User: What surface of the target does this nanobody cover? The target is TorS, a sensor of the TMAO reductase system in Cognatishimia, possibly just one domain of it.

Target sequence: MLDHQKINQLRNDLGAEGFAEIVDIFYEEVEEVFGRIQNDGASGTDMHFLKGSGANVGFAAFSKTCQIAEHSLNEGAQADLDAVRSSFYQSKQAFVAEFLEDQS

Starting nanobody: QVQLVESGGGLVQAGGSLRLSCAASGITFSIDQVGWYRQAPGKERELVAGIDLASGFPYYADSVKGRFTISRDNAKNTVYLQMNSLKPEDTAVYYCAAFFFRRSPYAYWGQGTQVTVSS

Computed backbone of the complex, before any changes:
Amino acid sequence: MLDHQKINQLRNDLGAEGFAEIVDIFYEEVEEVFGRIQNDGASGTDMHFLKGSGANVGFAAFSKTCQIAEHSLNEGAQADLDAVRSSFYQSKQAFVAEFLEDQS
Amino acid sequence: QVQLVESGGGLVQAGGSLRLSCAASGITFSIDQVGWYRQAPGKERELVAGIDLASGFPYYADSVKGRFTISRDNAKNTVYLQMNSLKPEDTAVYYCAAFFFRRSPYAYWGQGTQVTVSS
């Protein structure tokens, strides 16, 4: 679900506060896209953006799910947007349960 | 201090149903998400279901999709897990967790409730 090495490297490189700010920005970006696609539908470009953003913060399962959705949309098929949202929220909980609680 | 109390566990035959409750008290901040986790003996704790409280969006592990339903009652500050079509593989201690994602993200965990599904 999560890329442990990527997350640990980012946390070490940025410090706890800097890493938290990047993760907060990532969360806001994803929620903004979710709001838009709920109203207007999703595009391959939306999923490409989410795929890249997820990979950058180590949300590997979310990034992979976005890649699958991107592929489907680029071929003119429907994408499983509930799977995209589900993987995002599951990754957020896994992130806290696995990584942030290890610091306490 | 935040306290989470699970209830509703017990012994049930395969194919049966249980409803777990997670009541939260002592909260001075809005909870961002609530999740149900389970841990069988000798295994790691795993996510079962969760709900984002701002949007109300529920999500499930693949192993329980279609059988379990997470829901909330904001007036009672309580989250429920309706478990249908139970299998022996569902036998575990079930924990609820309240997640706070802002500033210093952290989770509070309940003490757990045993669910045992006999074949």
């Amino acid at each position: 679900m999560l890329d442990h090495q990527k997350i640990n490297q980012l946390r070490n490189d940025l410090g706890a506060e800097g890493f938290a700010e990047i993760v907060d920005i990532f969360y806001e970006e994803v929620e903004e896209v979710f709001g838009r696609i709920q109203n207007d539908g999703a595009s391959g470009t939306d999923m490409h953006f989410l795929k890249g953003s997820g990979a950058n913060v180590g949300f590997a399962a979310f990034s992979k799910t976005c890649q699958i959705a991107e592929h489907s949309l680029n071929e003119g098929a429907q994408a499983d947007l509930d799977a995209v949202r589900s993987s995002f929220y599951q990754s957020k909980q896994a992130f806290v349960a696995e990584f942030l609680e290890d610091q306490s | 201090q935040v306290q989470l109390v699970e209830s509703g566990g017990g012994l049930v035959q395969a194919g049966g149903s249980l409803r777990l409750s997670c009541a939260a008290s002592g909260i001075t901040f809005s909870i961002d998400q609530v999740g149900w986790y389970r841990q069988a003996p000798g295994k790691e704790r795993e996510l079962v279901a969760g709900i984002d409280l701002a949007s109300g969006f529920p999500y499930y592990a693949d192993s329980v999709k279609g059988r379990f339903t997470i829901s909330r009652d904001n007036a009672k500050n309580t989250v429920y897990l309706q478990m249908n079509s139970l299998k022996p593989e569902d036998t575990a201690v079930y924990y609820c967790a309240a997640f706070f994602f802002r500033r210093s993200p952290y989770a509070y965990w309940g003490q757990g409730t045993q669910v045992t599904v006999s074949s």

Reply: It covers a helical face, mainly from target D82 to E101. Binder F57 and Y59 in CDR2 lie around target Y89, while F99 and F101 in CDR3 sit against target V96. Numbering runs sequentially along each chain rather than by an antibody scheme. All structures and binding outcomes here are computed, not measured.

User: Is the binder mutant F57→M better, worse or the same as the reference, our best design so far?

Reply: Worse, by prediction. The F57 ring lies across target D82, R85, S86 and Y89, and a flexible methionine may cover that patch less well. The mutant has no reliable pose to confirm this, and the starting design stays the reference.

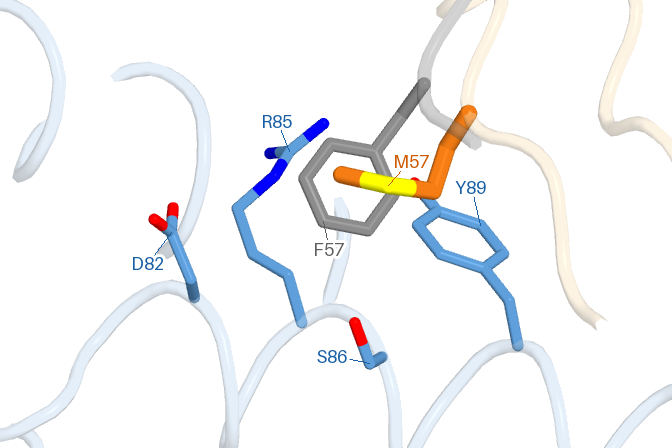
F57→M near target D82, R85, S86 and Y89, with the old side chain gray, the new one orange and target residues blue. Here and below, any dashes link polar atoms that lie close in one sampled model; a bond that most other predictions lack is treated as absent in the text.

User: Would the binder do better or worse with F29→S, F57→M and Y106→R together?

Reply: Better, in the prediction, so this becomes the reference. M57 keeps target R85, S86 and Y89 but gives up D82. In CDR3, Y106 only grazes target V96, whereas R106 reaches target Q103. Position 29 in CDR1 makes no lasting contact either way. Binder Q33 also gains a hydrogen bond to the backbone of target Y89. Since F57→M alone does worse, the gain presumably depends on one or both accompanying mutations.

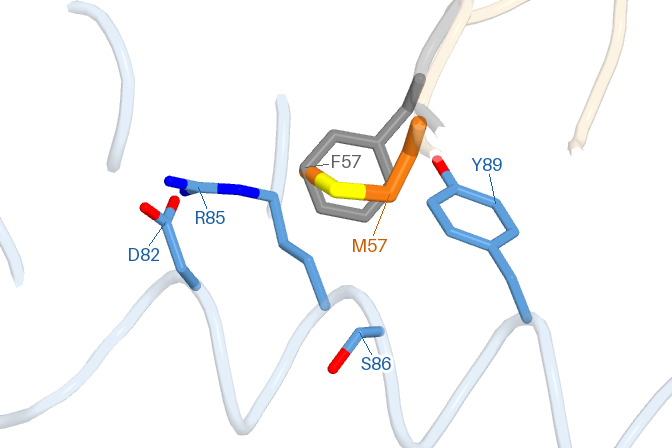
F57→M beside target D82, R85, S86 and Y89.

User: True or false: F101→E with R103→G strengthens binding.

Reply: False; predicted binding gets far weaker. Binder F101 rests on target K92, Q93 and V96, while R103 just brushes target D24. Losing the ring could matter, as could glycine loosening CDR3, but no dependable pose emerges and the two effects cannot be separated.

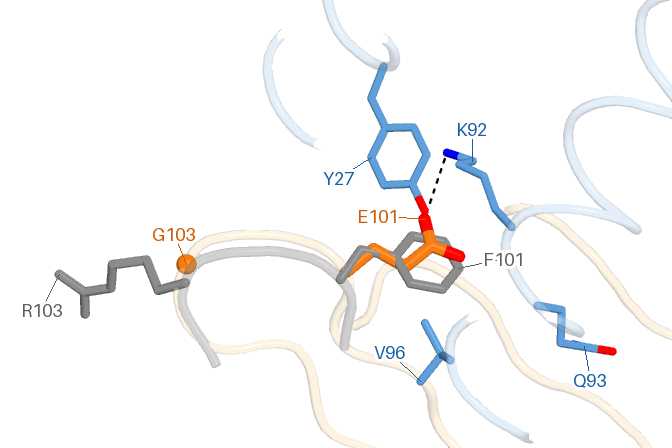
F101→E and R103→G, with target Y27, K92, Q93 and V96.

User: Were the binder to carry F101→Y and Y108→D, how would it fare?

Reply: Likely worse than the reference. Y101 touches the same target residues as the phenylalanine, but D108 in CDR3 loses the tyrosine's contact with target Q103. Hydrogen bonds from binder Q33 to target Q93 and from binder W109 to target D102 also go. That suggests a cost at 108, though neither mutation is seen alone.

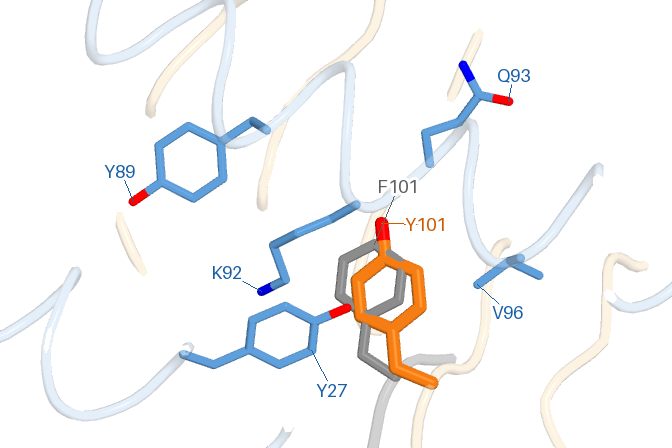
F101→Y among target Y27, Y89, K92, Q93 and V96.

User: Is the mutant with V34→A, F99→L and F101→N better, worse or the same?

Reply: Far worse, as modelled, with no trustworthy pose. F99 covers target Q93, V96 and A97, so both CDR3 rings over V96 give way to smaller side chains. V34 in CDR1 hardly reaches target Q93, but it usually points into a nanobody's core, so alanine might also unsettle the fold.

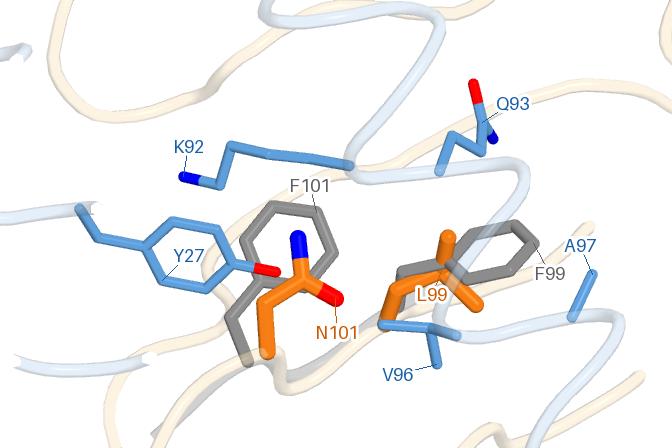
F101→N and F99→L, with target Y27, K92, Q93, V96 and A97.

User: Would it bind better or worse after G35→N and F99→V?

Reply: Much worse, apparently; the prediction finds no settled pose. G35, at the end of CDR1, lies at the fringe of target Q93, where an added side chain may not fit. Valine offers less surface than F99 to target Q93, V96 and A97. Either could be responsible.

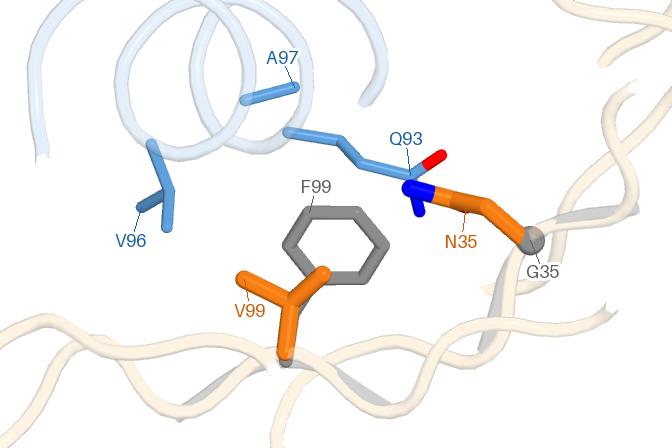
F99→V and G35→N laid onto the reference pose, with target Q93, V96 and A97.

User: True or false: F99→D with F101→E strengthens binding.

Reply: False; binding is predicted to be far weaker. Two acids replace the rings that cover target K92, Q93, V96 and A97. Burying charge beside nonpolar V96 and A97 could be costly, though there is no convincing pose to show it.

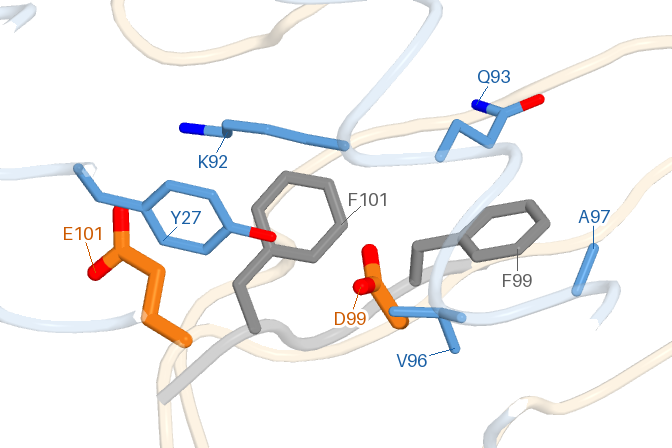
F99→D and F101→E laid onto the reference pose, with target Y27, K92, Q93, V96 and A97.

User: How would the binder fare with F99→T and F101→E?

Reply: Likely far better than the reference, which it replaces. T99 gives up target A97 but stays against Q93 and V96, and now hydrogen-bonds to Q93. Binder E101 still touches target K92 and V96, and forms a salt bridge with K92. Binder Q33 and Y37 lose their hydrogen bonds to Q93, with Y37 bonding to target E98 instead.

This mutant differs from the previous one only at 99, so threonine clearly beats aspartate beside the glutamate. A small, neutral side chain with both hydroxyl and methyl groups plausibly suits a spot between polar Q93 and nonpolar V96.

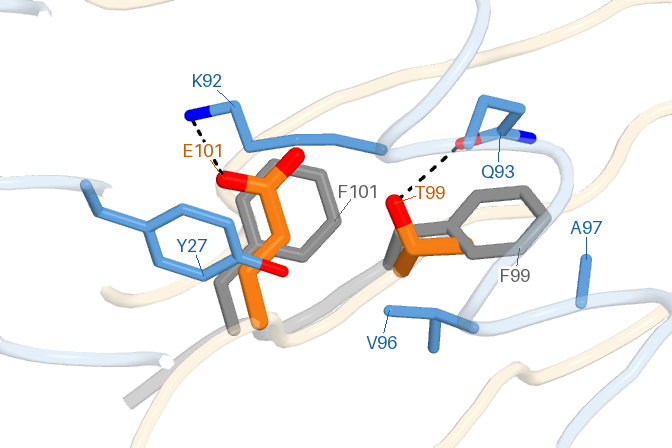
F101→E and F99→T, with target Y27, K92, Q93, V96 and A97.

User: Are Q33→F, G35→I and T99→D together better, worse or the same?

Reply: Far worse, by prediction, and no clear pose forms. Phenylalanine cannot make the hydrogen bond from Q33 in CDR1 to the backbone of target Y89. Isoleucine adds bulk near target Q93, and aspartate again puts charge beside target V96. All three are plausible causes.

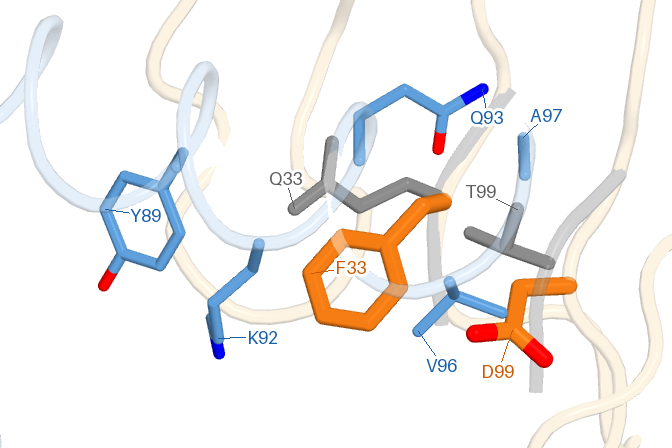
Q33→F and T99→D laid onto the reference pose, with target Y89, K92, Q93, V96 and A97.

User: Would binding be better or worse after Q33→S, Y59→S and R106→F?

Reply: Much worse, in the prediction. Y59 spans target S86, Y89, Q90 and Q93, and Q33 reaches Y89 and Q93, so two short serines probably leave that stretch uncovered. R106 by now only skims target V96. With no reliable pose, the cost cannot be apportioned.

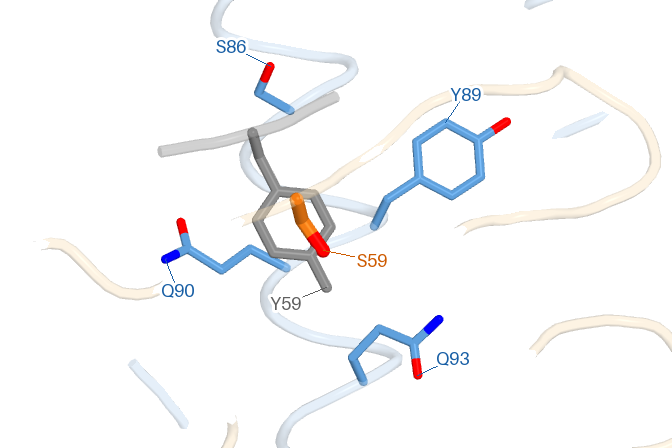
Y59→S facing target S86, Y89, Q90 and Q93.

User: True or false: M57→I with Y59→K strengthens binding.

Reply: False; modelled binding is far weaker, with no dependable pose. M57 lies along target R85 and Y89, where branched isoleucine may fit differently. Lysine lacks the flat ring that Y59 lays on the helix, and it adds positive charge not far from target R85.

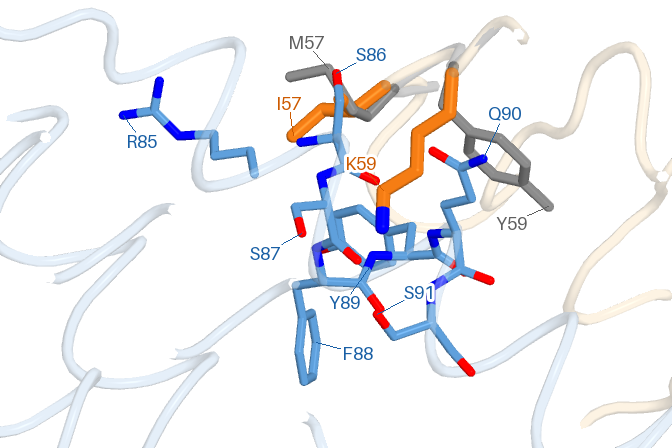
Y59→K and M57→I laid onto the reference pose, with target R85 through S91.

User: Were the binder to carry A54→K, how would it fare?

Reply: Likely better than the reference, and the mutation is carried forward. Neither alanine nor lysine at this CDR2 position keeps any contact with the target, so contacts don't explain the gain. Long-range attraction to an acidic target is one possibility.

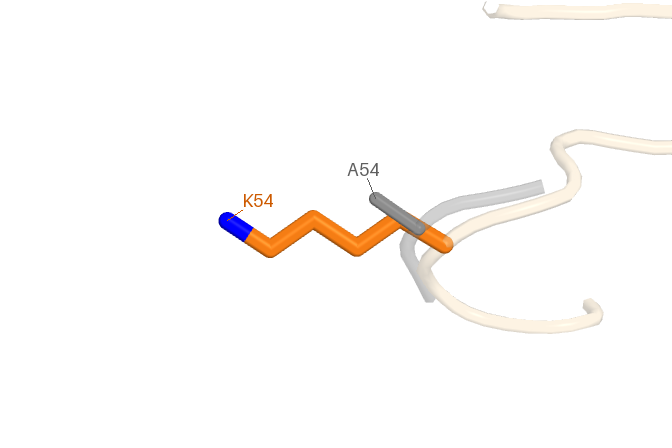
A54→K, with no target residue near enough to draw.

User: Is the Q33→W, R102→Y mutant better, worse or the same?

Reply: Far worse, as computed. In the reference, R102 of CDR3 forms a salt bridge with target E28, which tyrosine cannot make. Tryptophan is also much bulkier than the glutamine tucked against target Y89 and Q93. No firm pose emerges to tell which matters more.

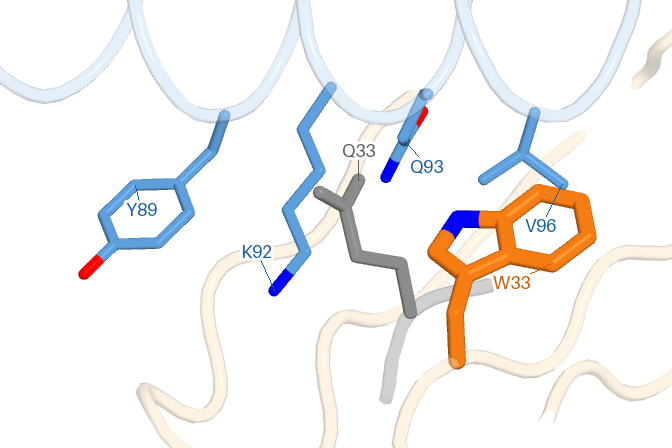
Q33→W beside target Y89, K92, Q93 and V96.

User: Would it bind better or worse after Q33→E, M57→F and E101→L?

Reply: Much worse, the prediction says. Binder L101 touches target Y27 and K92 but cannot keep the salt bridge, and binder E33 and D52 pair with K92 instead. E33 lacks the glutamine's hydrogen bond to the Y89 backbone, and binder Y59 loses target Q93. F57 adds target D82 and S86 to R85 and Y89. Apparently broader coverage and substitute salt bridges don't make up for the losses.

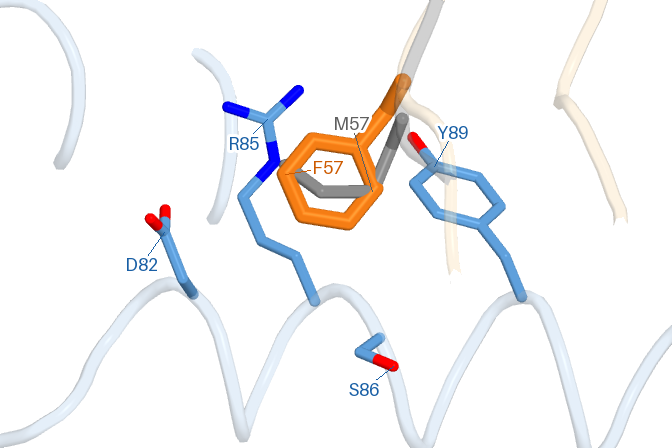
M57→F against target D82, R85, S86 and Y89.

User: True or false: Y59→E, T99→R and F100→E together strengthen binding.

Reply: False; binding is expected to be far weaker, and the pose is unresolved. Glutamate removes the Y59 ring from target S86, Y89, Q90 and Q93, while arginine may crowd the place where T99 meets target Q93 and V96. F100 has only a glancing contact with V96 but could help shape CDR3.

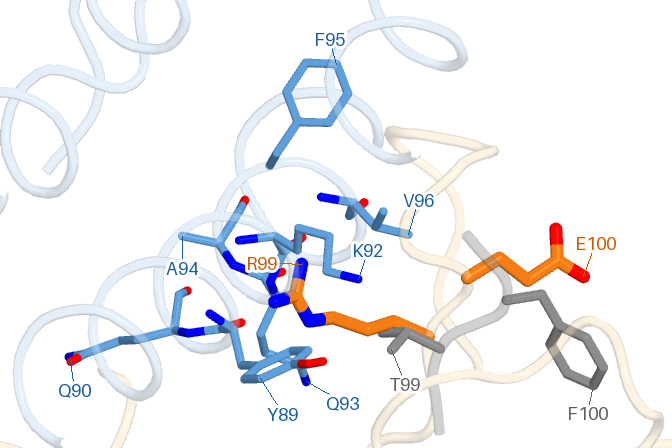
T99→R and F100→E laid onto the reference pose, with target Y89, Q90 and K92 through V96.

User: How would the binder fare with S55→N, M57→L and P105→R?

Reply: Likely far worse than the reference, again without a credible pose. P105 sits on nonpolar target V96 and L100 and probably stiffens CDR3, roles that a long, charged arginine seems unsuited to. In CDR2, S55 scarcely meets target Y89, and leucine changes the shape presented to R85 and Y89. No single mutation can be blamed.

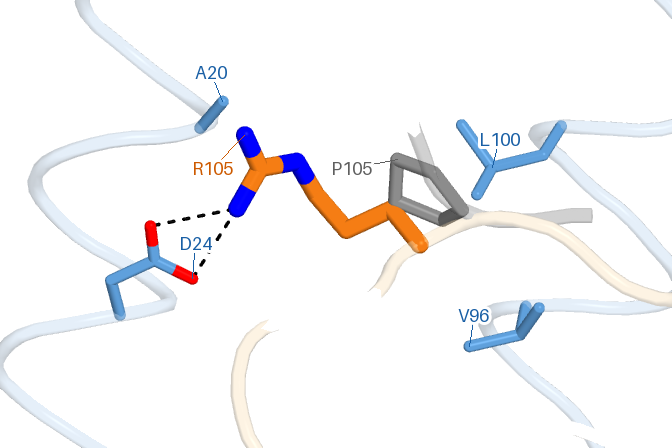
P105→R, with target A20, D24, V96 and L100.

User: Which design comes out best overall?

Reply: The one carrying F29→S, A54→K, F57→M, F99→T, F101→E and Y106→R. It is predicted to bind far better than the start, with a confidently modelled interface.

Final sequence: QVQLVESGGGLVQAGGSLRLSCAASGITSSIDQVGWYRQAPGKERELVAGIDLKSGMPYYADSVKGRFTISRDNAKNTVYLQMNSLKPEDTAVYYCAATFERRSPRAYWGQGTQVTVSS

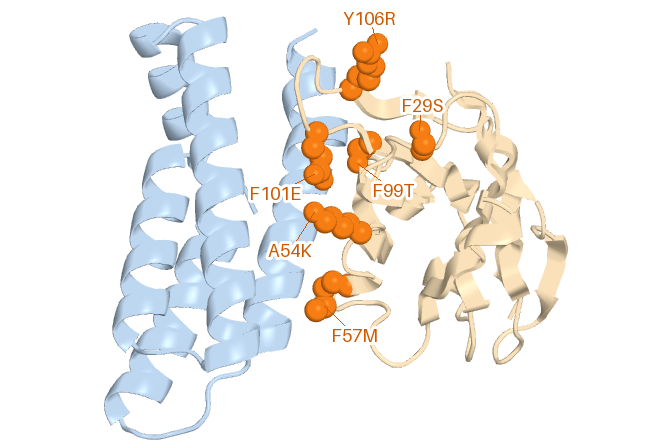
The whole final complex, with the target pale blue, the binder pale orange and the changed side chains as orange spheres.

User: What does this target want from a binder?

Reply: The predictions favor close coverage of its helix from R85 to E101, with well-placed polar partners. Around target Y89, that means an aromatic ring at binder 59, methionine at 57 in this setting, and glutamine at 33 to reach the backbone. In CDR3, they favor small, neutral T99 against target Q93, paired with binder E101 opposite target K92. The best design also keeps R102 opposite target E28 and P105 on target V96 and L100, while framework Y37 and W109 hydrogen-bond to target E98 and E101, respectively. Lysine at 54 helps without a direct contact.

They disfavor charge at binder 99, replacing Q33 or Y59, and adding a side chain at 35. These warnings all come from combined mutations, and the best supported is to avoid aspartate at 99.